# Side-chain swaps in an antibody Fv against an Actinomadura DUF4360 protein

The target is a DUF4360 domain-containing protein from Actinomadura: MAVLVATAAGLPLAATPSASASVDPPPDRDAMMIKIASVSGSGCPFGTAAVTVADDDKSFAVTYGDYTAQAGGASAPARSRKTCQLALKVYVPKNVTYGIISTDHRGYAFLQDGARATHSAGAYFHGQAREMTAHEVNGPYDSVWQFTDQSDLGEFLWKPCGQDPTFDISTELRVDKGGSDPSKANLIAMDATDGTMKTTYHLAWKACP

The starting Fv, numbered sequentially along each chain: VH: EVQLVESGGGLVQPGGSLRLSCAASEFTSGFQILSWVRQAPGKGLEWVSVIFLGGRTSYADSVKGRFTISRDSSKNTLYLQMNSLRAEDTAVYYCARYDILTNEVYWGQGTLVTVSS VL: DIQMTQPPSPLFASVGDRVTITCRASQSVLFFLAWYQQKPGKAPKLLIYKTSNLQSGVPSRFSGSGSETEFTLTISSLQPDDFATYYCQQFHKVPYTFGQGTKVEIK

This is the structural model for those sequences.
């Protein structure tokens, strides 16, 4: 008897998701290894992104070392939009595959009254349709933010068995000073100097034929 | 040019308290991660505490429960409240500020804390 | 806690030498590693942030490299001003531990 409760920053009503333990547990041994095959974008200069696989192979995380967008004050307009495109080579045994069941994005924002920031993200296996999800933070704001993107099991895509596509990640951070005091700075960041600032990709596993 | 000045060090008996301050000489951006680091006489550097953007704090195990890091953004000042001081807390205490926009780190010149009977 | 290990002091060198100082972490710190220089009676000075990023005002003869558990600070041509103690520090997981320091001394 277990009730799965999806919660945000408040106390939402309990939801009864229909998805049950239809996913397999991770393989018995260290099954997953990930390398960054390519990096581009103003938000992840070379050498500033890293990937870590969880010990239980139930997730992996991407950390960004220099991913900050800003607007207002003396900030140049080009700094108000930062992007990052990563292509990951993900190695798993041939008898299993995986998919992304949910993604947690965590960062920091500092926004004046009248300003806003947006985090946009999409992730897909190379060759599949790309979809971006956006979340907005409105000023005044001076705190950590966290956004969770959840997929229904029947609707998310598995890595195709027998193929080795890259796992492609696209993100954007954007700040708009709007009607805020133009002399004051605004920012949104995923800078992992605070070690809690990262994106975590939660995995589902299944057998390949 | 930003200069950091620590103050509040001195001689104190075991079990006593001190409050250290670290002030910047001029305005800095508001996007700084702030730290205390100490160095016992003749020893290496030891991280003490950090306050992150958004106000989350963390402490070395050796000081947890006795020391409290805080900041006053209106005065551009970082504090370290040190209670239940012990002889092993004797050190020069440095404040350090990391600016996430410029990737610059500034250190103060340090303030000596001596815990002795 | 993540232990950071540096070569024992002293490291003897002459002006003009290429000097390398290694730093090994007991577990991965990804790229979250800094290098500091300290002279007697002075505060530490940041040289390298996030493994390889040279701080403003630091001479270009200093460079950093590595990842995960193995890191190197390199001084391409040692100058008289470079005789000092060098510390690495990881800032991946609290506590943000330092190496024990490596003192570079004149040969």
């Amino acid at each position: 008897m277990a009730v799965l409760v999806a919660t945000a920053a408040g106390l939402p009503l309990a939801a009864t998701p229909s998805a049950s333990a239809s996913v397999d547990p991770p393989p018995d041994r260290d099954a997953m290894m990930i390398k960054i095959a390519s990096v581009s974008g103003s938000g992840c200069p070379f050498g500033t992104a890293a990937v870590t696989v969880a010990d239980d192979d139930k997730s992996f995380a991407v950390t960004y070392g220099d991913y900050t967008a800003q607007a207002g004050g003396a900030s140049a307009p080009a700094r108000s939009r930062k992007t990052c495109q990563l292509a990951l080579k993900v190695y798993v045994p041939k008898n299993v595959t995986y998919g992304i069941i949910s993604t947690d994005h965590r960062g920091y924002a500092f926004l004046q009254d009248g300003a806003r920031a947006t985090h946009s993200a999409g992730a897909y296996f190379h060759g599949q349709a790309r979809e971006m999800t956006a979340h907005e933070v409105n000023g005044p704001y001076d705190s950590v933010w966290q956004f969770t993107d959840q997929s229904d099991l029947g609707e998310f895509l598995w890595k195709p068995c027998g193929q080795d596509p890259t796992f492609d990640i696209s993100t954007e951070l954007r700040v708009d000073k709007g009607g805020s005091d133009p002399s004051k700075a605004n920012l949104i960041a995923m800078d992992a100097t605070d070690g809690t600032m990262k994106t975590t990709y939660h995995l589902a596993w299944k057998a390949c034929p | 040019e930003v200069q950091l000045v620590e103050s509040g060090g001195g001689l104190v008996q075991p079990g006593g308290s001190l409050r250290l301050s670290c002030a910047a000489s001029e305005f800095t951006s508001g996007f700084q991660i702030l730290s205390w680091v100490r160095q016992a006489p003749g020893k290496g550097l030891e991280w003490v505490s950090v306050i992150f953007l958004g106000g989350r704090t963390s402490y070395a195990d050796s000081v947890k429960g006795r020391f409290t890091i805080s900041r006053d953004s209106s005065k551009n000042t970082l504090y370290l409240q040190m209670n239940s001081l012990r002889a092993e807390d004797t050190a020069v205490y440095y404040c350090a500020r990391y600016d996430i926009l410029t990737n610059e780190v500034y250190w103060g010149q340090g303030t000596l804390v001596t815990v002795s009977s | 806690d993540i232990q950071m290990t540096q070569p024992p002091s002293p490291l003897f060198a002459s002006v003009g030498d290429r000097v390398t100082i290694t730093c090994r972490a007991s577990q991965s710190v990804l790229f979250f590693l800094a290098w500091y220089q300290q002279k007697p009676g002075k505060a530490p000075k940041l040289l390298i942030y996030k493994t390889s990023n040279l701080q403003s005002g630091v001479p270009s003869r200093f460079s950093g490299s590595g990842s995960e558990t193995e890191f190197t600070l390199t001084i391409s041509s040692l100058q008289p001003d470079d005789f000092a103690t060098y510390y690495c520090q990881q800032f991946h997981k609290v506590p943000y531990t330092f190496g024990q320091g490596t003192k570079v001394e004149i040969k």

All structures and binding effects here are computed predictions, not measurements.

## Heavy-chain Leu53→Ile and light-chain Phe31→Tyr/Tyr49→Met/Phe91→Tyr

Problem: What do these four swaps in CDR-H2, CDR-L1, the framework and CDR-L3 do together?

Solution: The variant is predicted to bind far worse than the start. Originally, heavy-chain Leu53 rests on target Tyr108, light-chain Phe31 on target Thr48, Ala49, Ala50 and Gly65, and light-chain Phe91 on target Thr193. The new hydroxyls may be costly to bury, but the variant has no reliable pose and no single swap can be blamed.

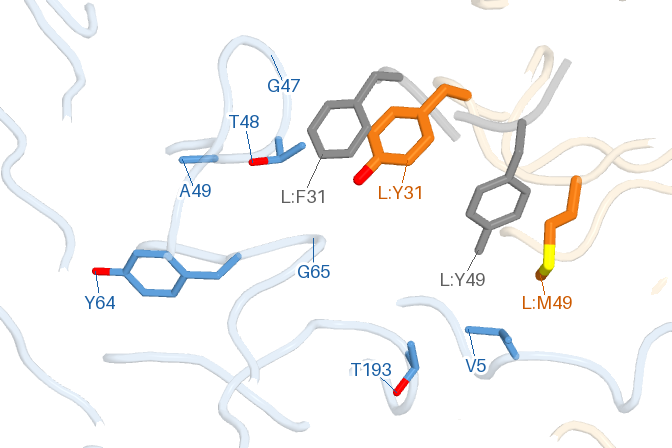
Light-chain Phe31→Tyr/Tyr49→Met near target Thr48, Gly65 and Thr193, with old side chains gray, new ones orange and target residues blue. Throughout, dashed lines are the polar contacts of just the one model drawn; the discussion ignores those that don't recur across predictions.

## Heavy-chain Leu101→His

Problem: How does histidine compare with leucine in CDR-H3?

Solution: Predicted affinity decreases sharply. Leucine lies against target Gln70, which histidine only grazes. A flat, polar ring probably fits this spot less well than a branched hydrocarbon.

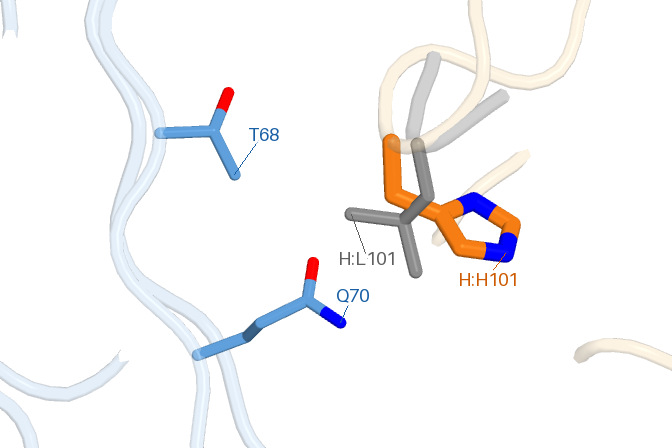
Heavy-chain Leu101→His beside target Thr68 and Gln70.

## Heavy-chain Arg56→Met/Leu101→Tyr and light-chain Phe91→Leu/Tyr96→Asn

Problem: What happens when CDR-H2 and both CDR3 loops change?

Solution: The combination is predicted to be very damaging, and its placement on the target is uncertain. Methionine cannot keep the salt bridge from heavy-chain Arg56 to target Asp194, and the side chains covering target Gln70 and Thr193 change size. Any of these could contribute.

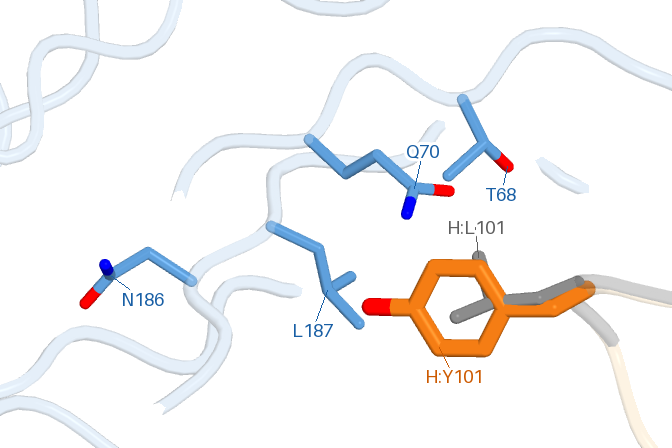
Heavy-chain Leu101→Tyr, overlaid on the earlier pose, near target Gln70 and Leu187.

## Heavy-chain Arg56→Asn

Problem: What does a shorter, neutral residue do here in CDR-H2?

Solution: This variant is predicted to bind worse. The salt bridge to target Asp194 disappears, and asparagine merely brushes target Arg106. Heavy-chain Ile100 gains contact with target Asp191, apparently too little to compensate.

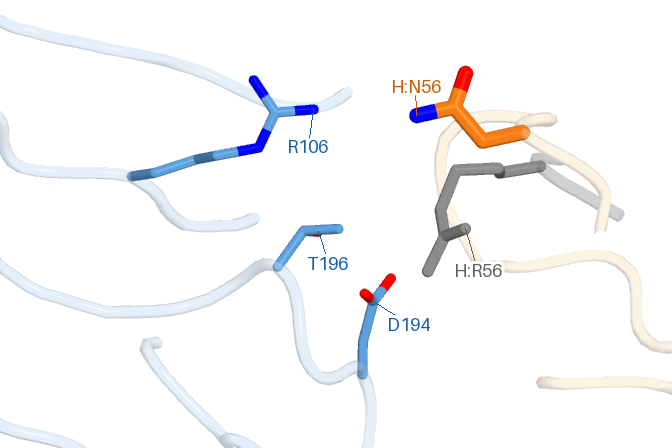
Heavy-chain Arg56→Asn with target Arg106, Asp194 and Thr196.

## Light-chain Tyr49→Thr

Problem: What follows from trading a framework ring for threonine?

Solution: The swap is predicted to be helpful, giving the best design so far. Tyrosine only skims target Thr193, and threonine makes no lasting contact. Light-chain Phe32 newly meets target Thr63, so the benefit may be indirect.

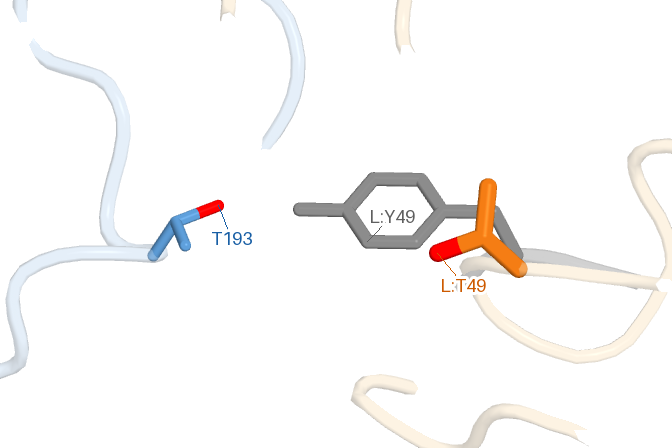
Light-chain Tyr49→Thr near target Thr193.

## Heavy-chain Phe31→Pro

Problem: With light-chain Thr49 in place, how does proline fare in CDR-H1?

Solution: Predicted affinity increases, and proline is carried forward. It keeps phenylalanine's contacts with target Phe110 and Leu187 and adds Tyr108, while heavy-chain Leu101 takes over target Ala185. Proline's compact ring plausibly suits the two aromatics, although heavy-chain Ile33 and Tyr98 lose their packing against target Thr193.

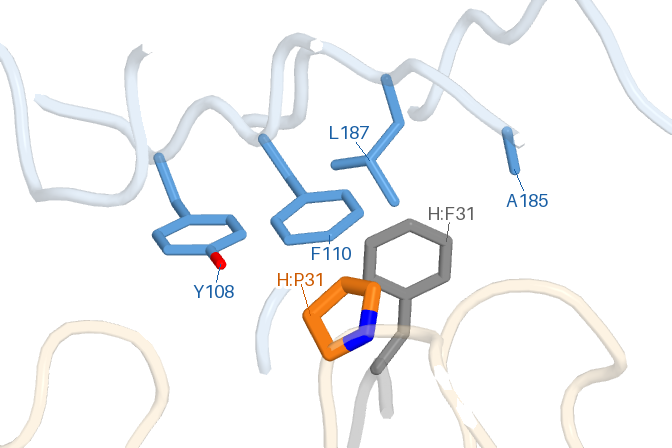
Heavy-chain Phe31→Pro with target Tyr108, Phe110, Ala185 and Leu187.

## Heavy-chain Arg56→Ala/Ile100→Val and light-chain Leu30→Tyr/Tyr96→His

Problem: How do swaps in CDR-H2, H3, L1 and L3 add up?

Solution: Together they are predicted to be harmful. Light-chain Tyr30 keeps leucine's contact with target Ala50 and adds hydrogen bonds to target Thr52 and the Val51 backbone. However, the heavy-chain Arg56 salt bridge goes, as does the hydrogen bond from light-chain Tyr96 to the target Thr193 backbone. Light-chain Phe31 and Phe32 also lose packing, and the losses seem to outweigh the gains.

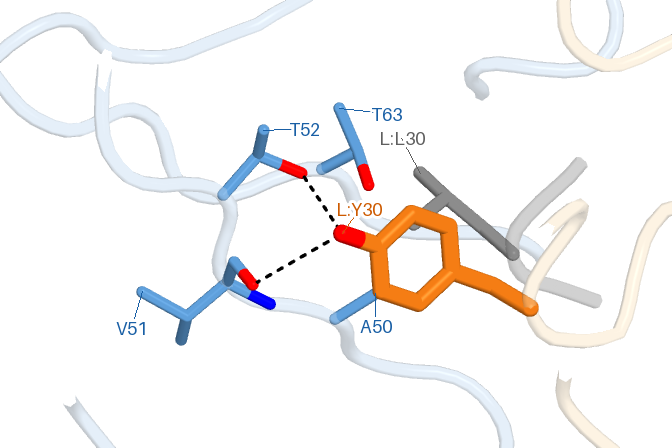
Light-chain Leu30→Tyr beside target Ala50, Val51 and Thr52.

## Light-chain His92→Asn

Problem: What does an amide do in place of this CDR-L3 histidine?

Solution: Predicted affinity is about unchanged, and the swap is not kept. Both residues only brush target Gly195. The pose shifts, with heavy-chain Ile33 replacing light-chain Phe91 against target Thr193, perhaps an even trade.

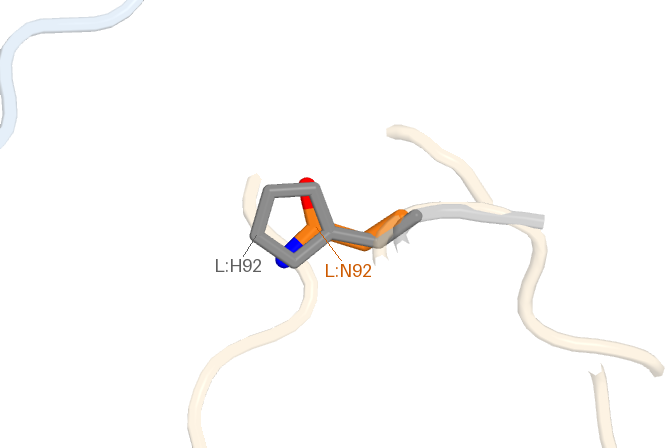
Light-chain His92→Asn, with no target residue near enough to draw.

## Heavy-chain Gly54→Arg/Ile100→Val/Leu101→Ala and light-chain Phe32→Leu

Problem: What if CDR-H2 gains an arginine while side chains in CDR-H3 and CDR-L1 shrink?

Solution: The variant is predicted to bind much worse, and no dependable pose emerges. Beforehand, heavy-chain Leu101 covers target Gln70, Ala185 and Leu187, and light-chain Phe32 meets target Thr63. Trimming both probably removes useful packing, though the other swaps may also matter.

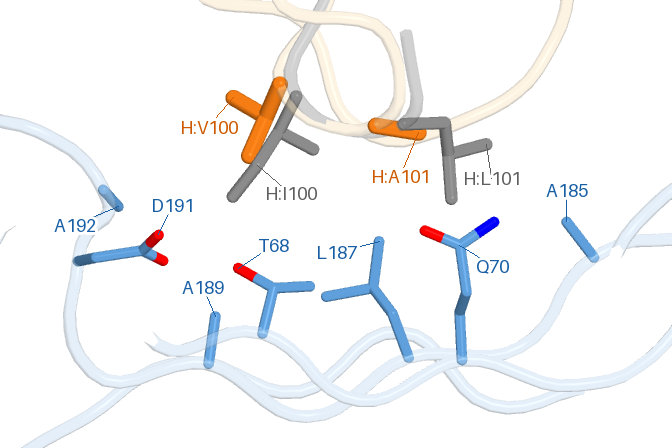
Heavy-chain Ile100→Val/Leu101→Ala, overlaid on the earlier pose, near target Gln70, Leu187 and Asp191.

## Heavy-chain Val105→Ser

Problem: How does serine compare with valine near the end of CDR-H3?

Solution: It is predicted to be harmless but no real gain, so the best design so far stands. Neither residue holds a contact with the target, although heavy-chain Ile33 returns to target Thr193.

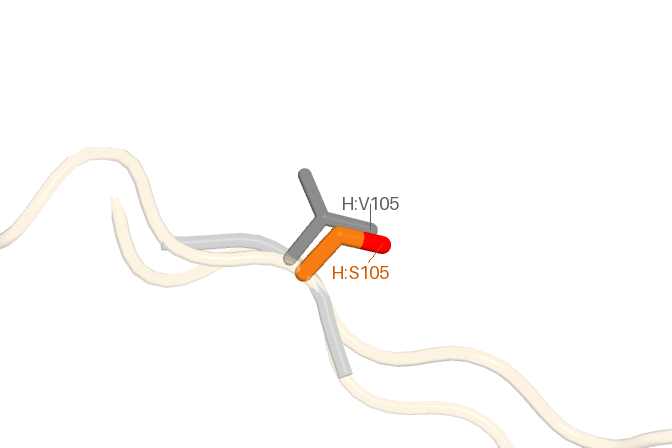
Heavy-chain Val105→Ser, with no target residue within drawing range.

## Light-chain Leu30→Lys

Problem: What does a positive charge do at this CDR-L1 position?

Solution: Predicted affinity decreases. Lysine still reaches target Ala50, but the pose moves: light-chain Phe31 leaves target Ala49 and Ala50, and light-chain Phe32 leaves target Thr63. The cost seems to come through these neighbouring rings.

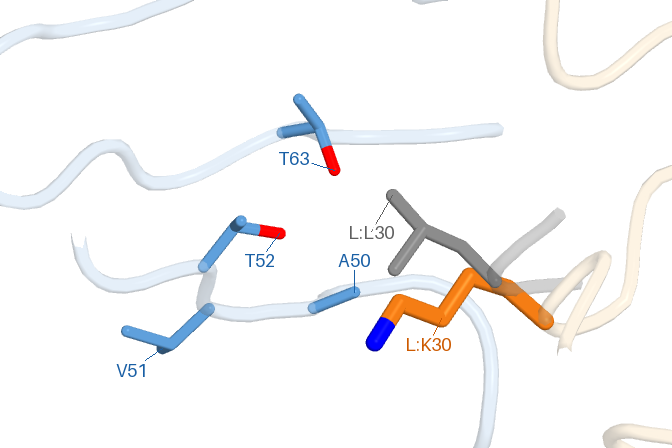
Light-chain Leu30→Lys near target Ala50, Thr52 and Thr63.

## Heavy-chain Val105→Ser and light-chain Leu30→Ile/Thr49→Tyr/His92→Asn

Problem: What happens when two earlier swaps join a CDR-L1 isoleucine and the original framework tyrosine?

Solution: The set is predicted to be advantageous and becomes the best design so far. In a shifted pose, light-chain Asn92 forms a backbone-to-backbone hydrogen bond with target Gly195. Light-chain Ile30 touches target Ala50 more lightly than leucine, while light-chain Phe31 gains target Thr63 and light-chain Phe32 gains target Thr193. Heavy-chain Ser105 and light-chain Tyr49 make no stable contact.

Heavy-chain Phe52 and Arg56 both release target Asp194, so the salt bridge appears dispensable in this pose. No single swap can take the credit.

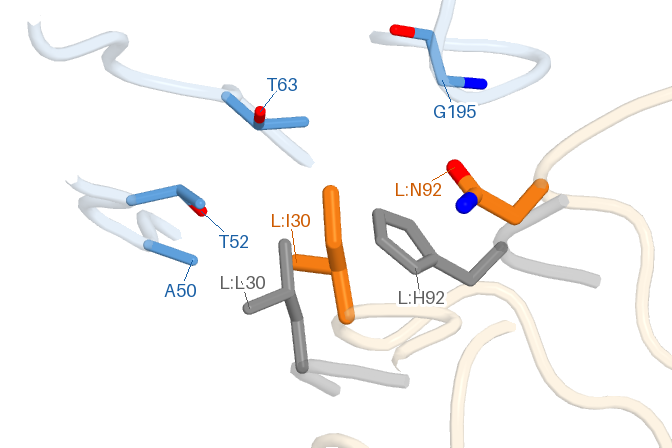
Light-chain Leu30→Ile/His92→Asn with target Ala50, Thr63 and Gly195.

## Light-chain Phe31→Tyr

Problem: On this new background, what does one added hydroxyl do in CDR-L1?

Solution: It is predicted to be highly damaging. Phenylalanine sits against target Ala50, Thr63 and Gly65, whereas the tyrosine variant cannot be placed reliably. The site may offer the hydroxyl neither room nor a partner. This swap could also have contributed to the first variant's result.

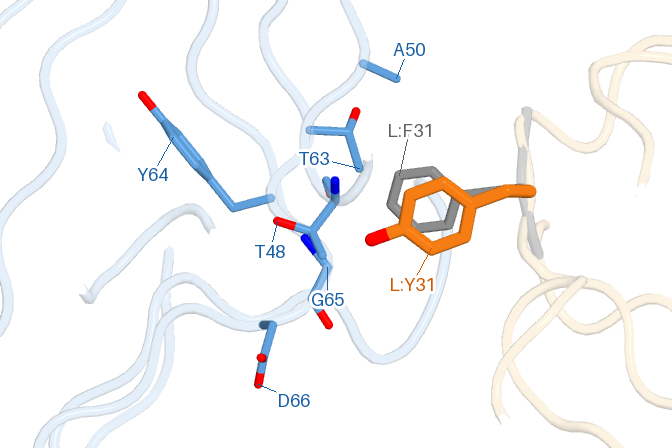
Light-chain Phe31→Tyr, overlaid on the earlier pose, near target Ala50, Thr63 and Gly65.

## Light-chain Phe31→Lys

Problem: How does a flexible, charged side chain fare at the same position?

Solution: Predicted affinity decreases steeply. The binder shifts, leaving lysine in only glancing contact with target Phe46 and Gly47, and light-chain Phe32 loses target Thr63, Asp194 and Gly195. The nonpolar ring at light-chain position 31 likely helps seat its neighbour too.

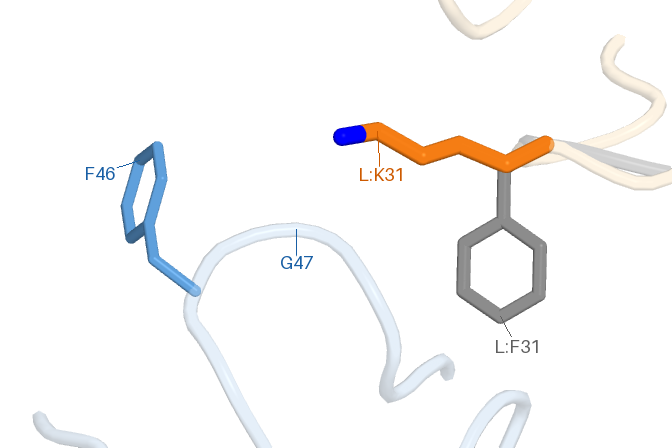
Light-chain Phe31→Lys near target Phe46 and Gly47, with the old binder overlaid on the new pose.

## Light-chain Phe32→Leu

Problem: What if the adjacent CDR-L1 ring becomes aliphatic?

Solution: The variant is predicted to bind far worse. Phenylalanine spans target Thr63 and the loop from Ala192 to Gly195, but leucine retains only Ala192. The pose changes, and light-chain Phe31 loses target Ala50 and Thr63. Hydrophobicity alone seems insufficient without the ring's broad face.

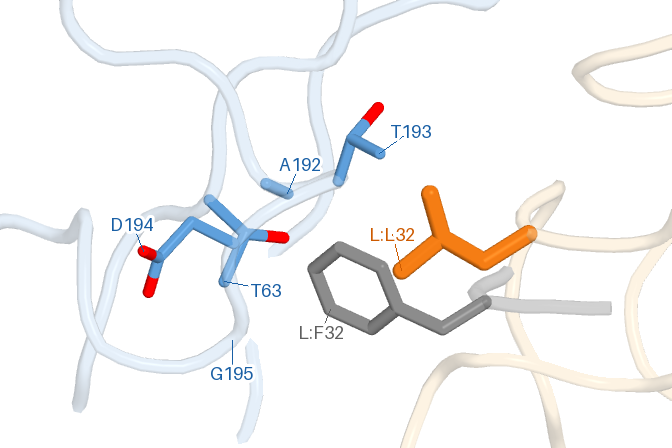
Light-chain Phe32→Leu with target Thr63 and Ala192 through Gly195.

## Heavy-chain Pro31→Trp/Gly54→Tyr/Leu101→Asn and light-chain Phe91→Ser

Problem: What comes of large aromatics in CDR-H1 and H2, with small polar residues in both CDR3 loops?

Solution: These swaps are predicted to be very harmful. They replace heavy-chain Pro31 on target Tyr108 and Phe110, heavy-chain Leu101 on target Ala185 and Leu187, and light-chain Phe91 on target Thr193. Crowding and lost nonpolar packing are both plausible, but without a trustworthy pose the cause stays open.

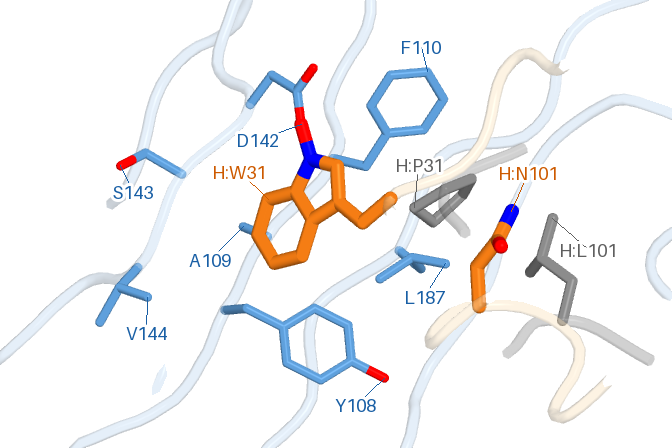
Heavy-chain Pro31→Trp/Leu101→Asn near target Tyr108, Phe110 and Leu187.

## What the target wants from a binder

The best design overall carries heavy-chain Phe31→Pro/Val105→Ser and light-chain Leu30→Ile/His92→Asn, with light-chain Tyr49 restored. It is predicted to bind far better than the start, through a confidently modelled interface.

Its sequence: VH: EVQLVESGGGLVQPGGSLRLSCAASEFTSGPQILSWVRQAPGKGLEWVSVIFLGGRTSYADSVKGRFTISRDSSKNTLYLQMNSLRAEDTAVYYCARYDILTNESYWGQGTLVTVSS VL: DIQMTQPPSPLFASVGDRVTITCRASQSVIFFLAWYQQKPGKAPKLLIYKTSNLQSGVPSRFSGSGSETEFTLTISSLQPDDFATYYCQQFNKVPYTFGQGTKVEIK

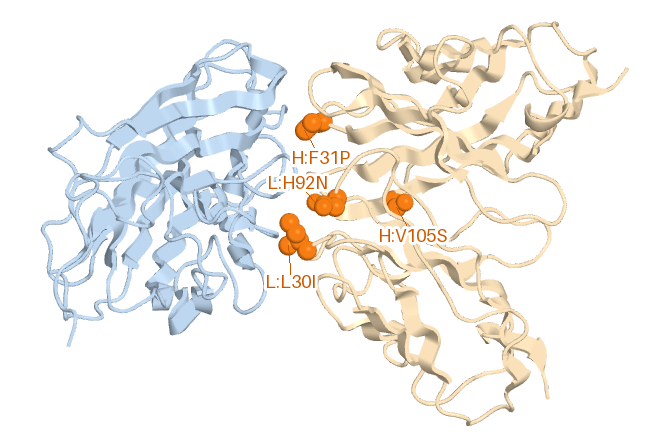
The final complex, with the target pale blue, the binder pale orange and side chains that differ from the start as orange spheres.

The predictions most clearly favor phenylalanine at light-chain positions 31 and 32. The first covers target Ala50, Thr63 and Gly65, and the second links Thr63 to the target loop from Ala192 to Gly195. Beside them, light-chain position 30 does best with an aliphatic residue.

On the heavy chain, they favor compact nonpolar side chains: Pro31 against target Tyr108 and Phe110, and Leu101 against target Ala185 and Leu187.

Other modelled contacts are never tested by a single swap. Heavy-chain Leu53 meets target Tyr108, while heavy-chain Ile33 and light-chain Phe91 meet target Thr193. Light-chain Lys50 forms a salt bridge with target Asp191, and light-chain Tyr96 hydrogen-bonds to target Asp194.

The predictions argue against tyrosine or lysine at light-chain 31, leucine at light-chain 32, lysine at light-chain 30 and histidine at heavy-chain 101. They also lean toward keeping heavy-chain Arg56, although its salt bridge is absent from the final pose. Above all, they favor keeping the two CDR-L1 rings seated on the target.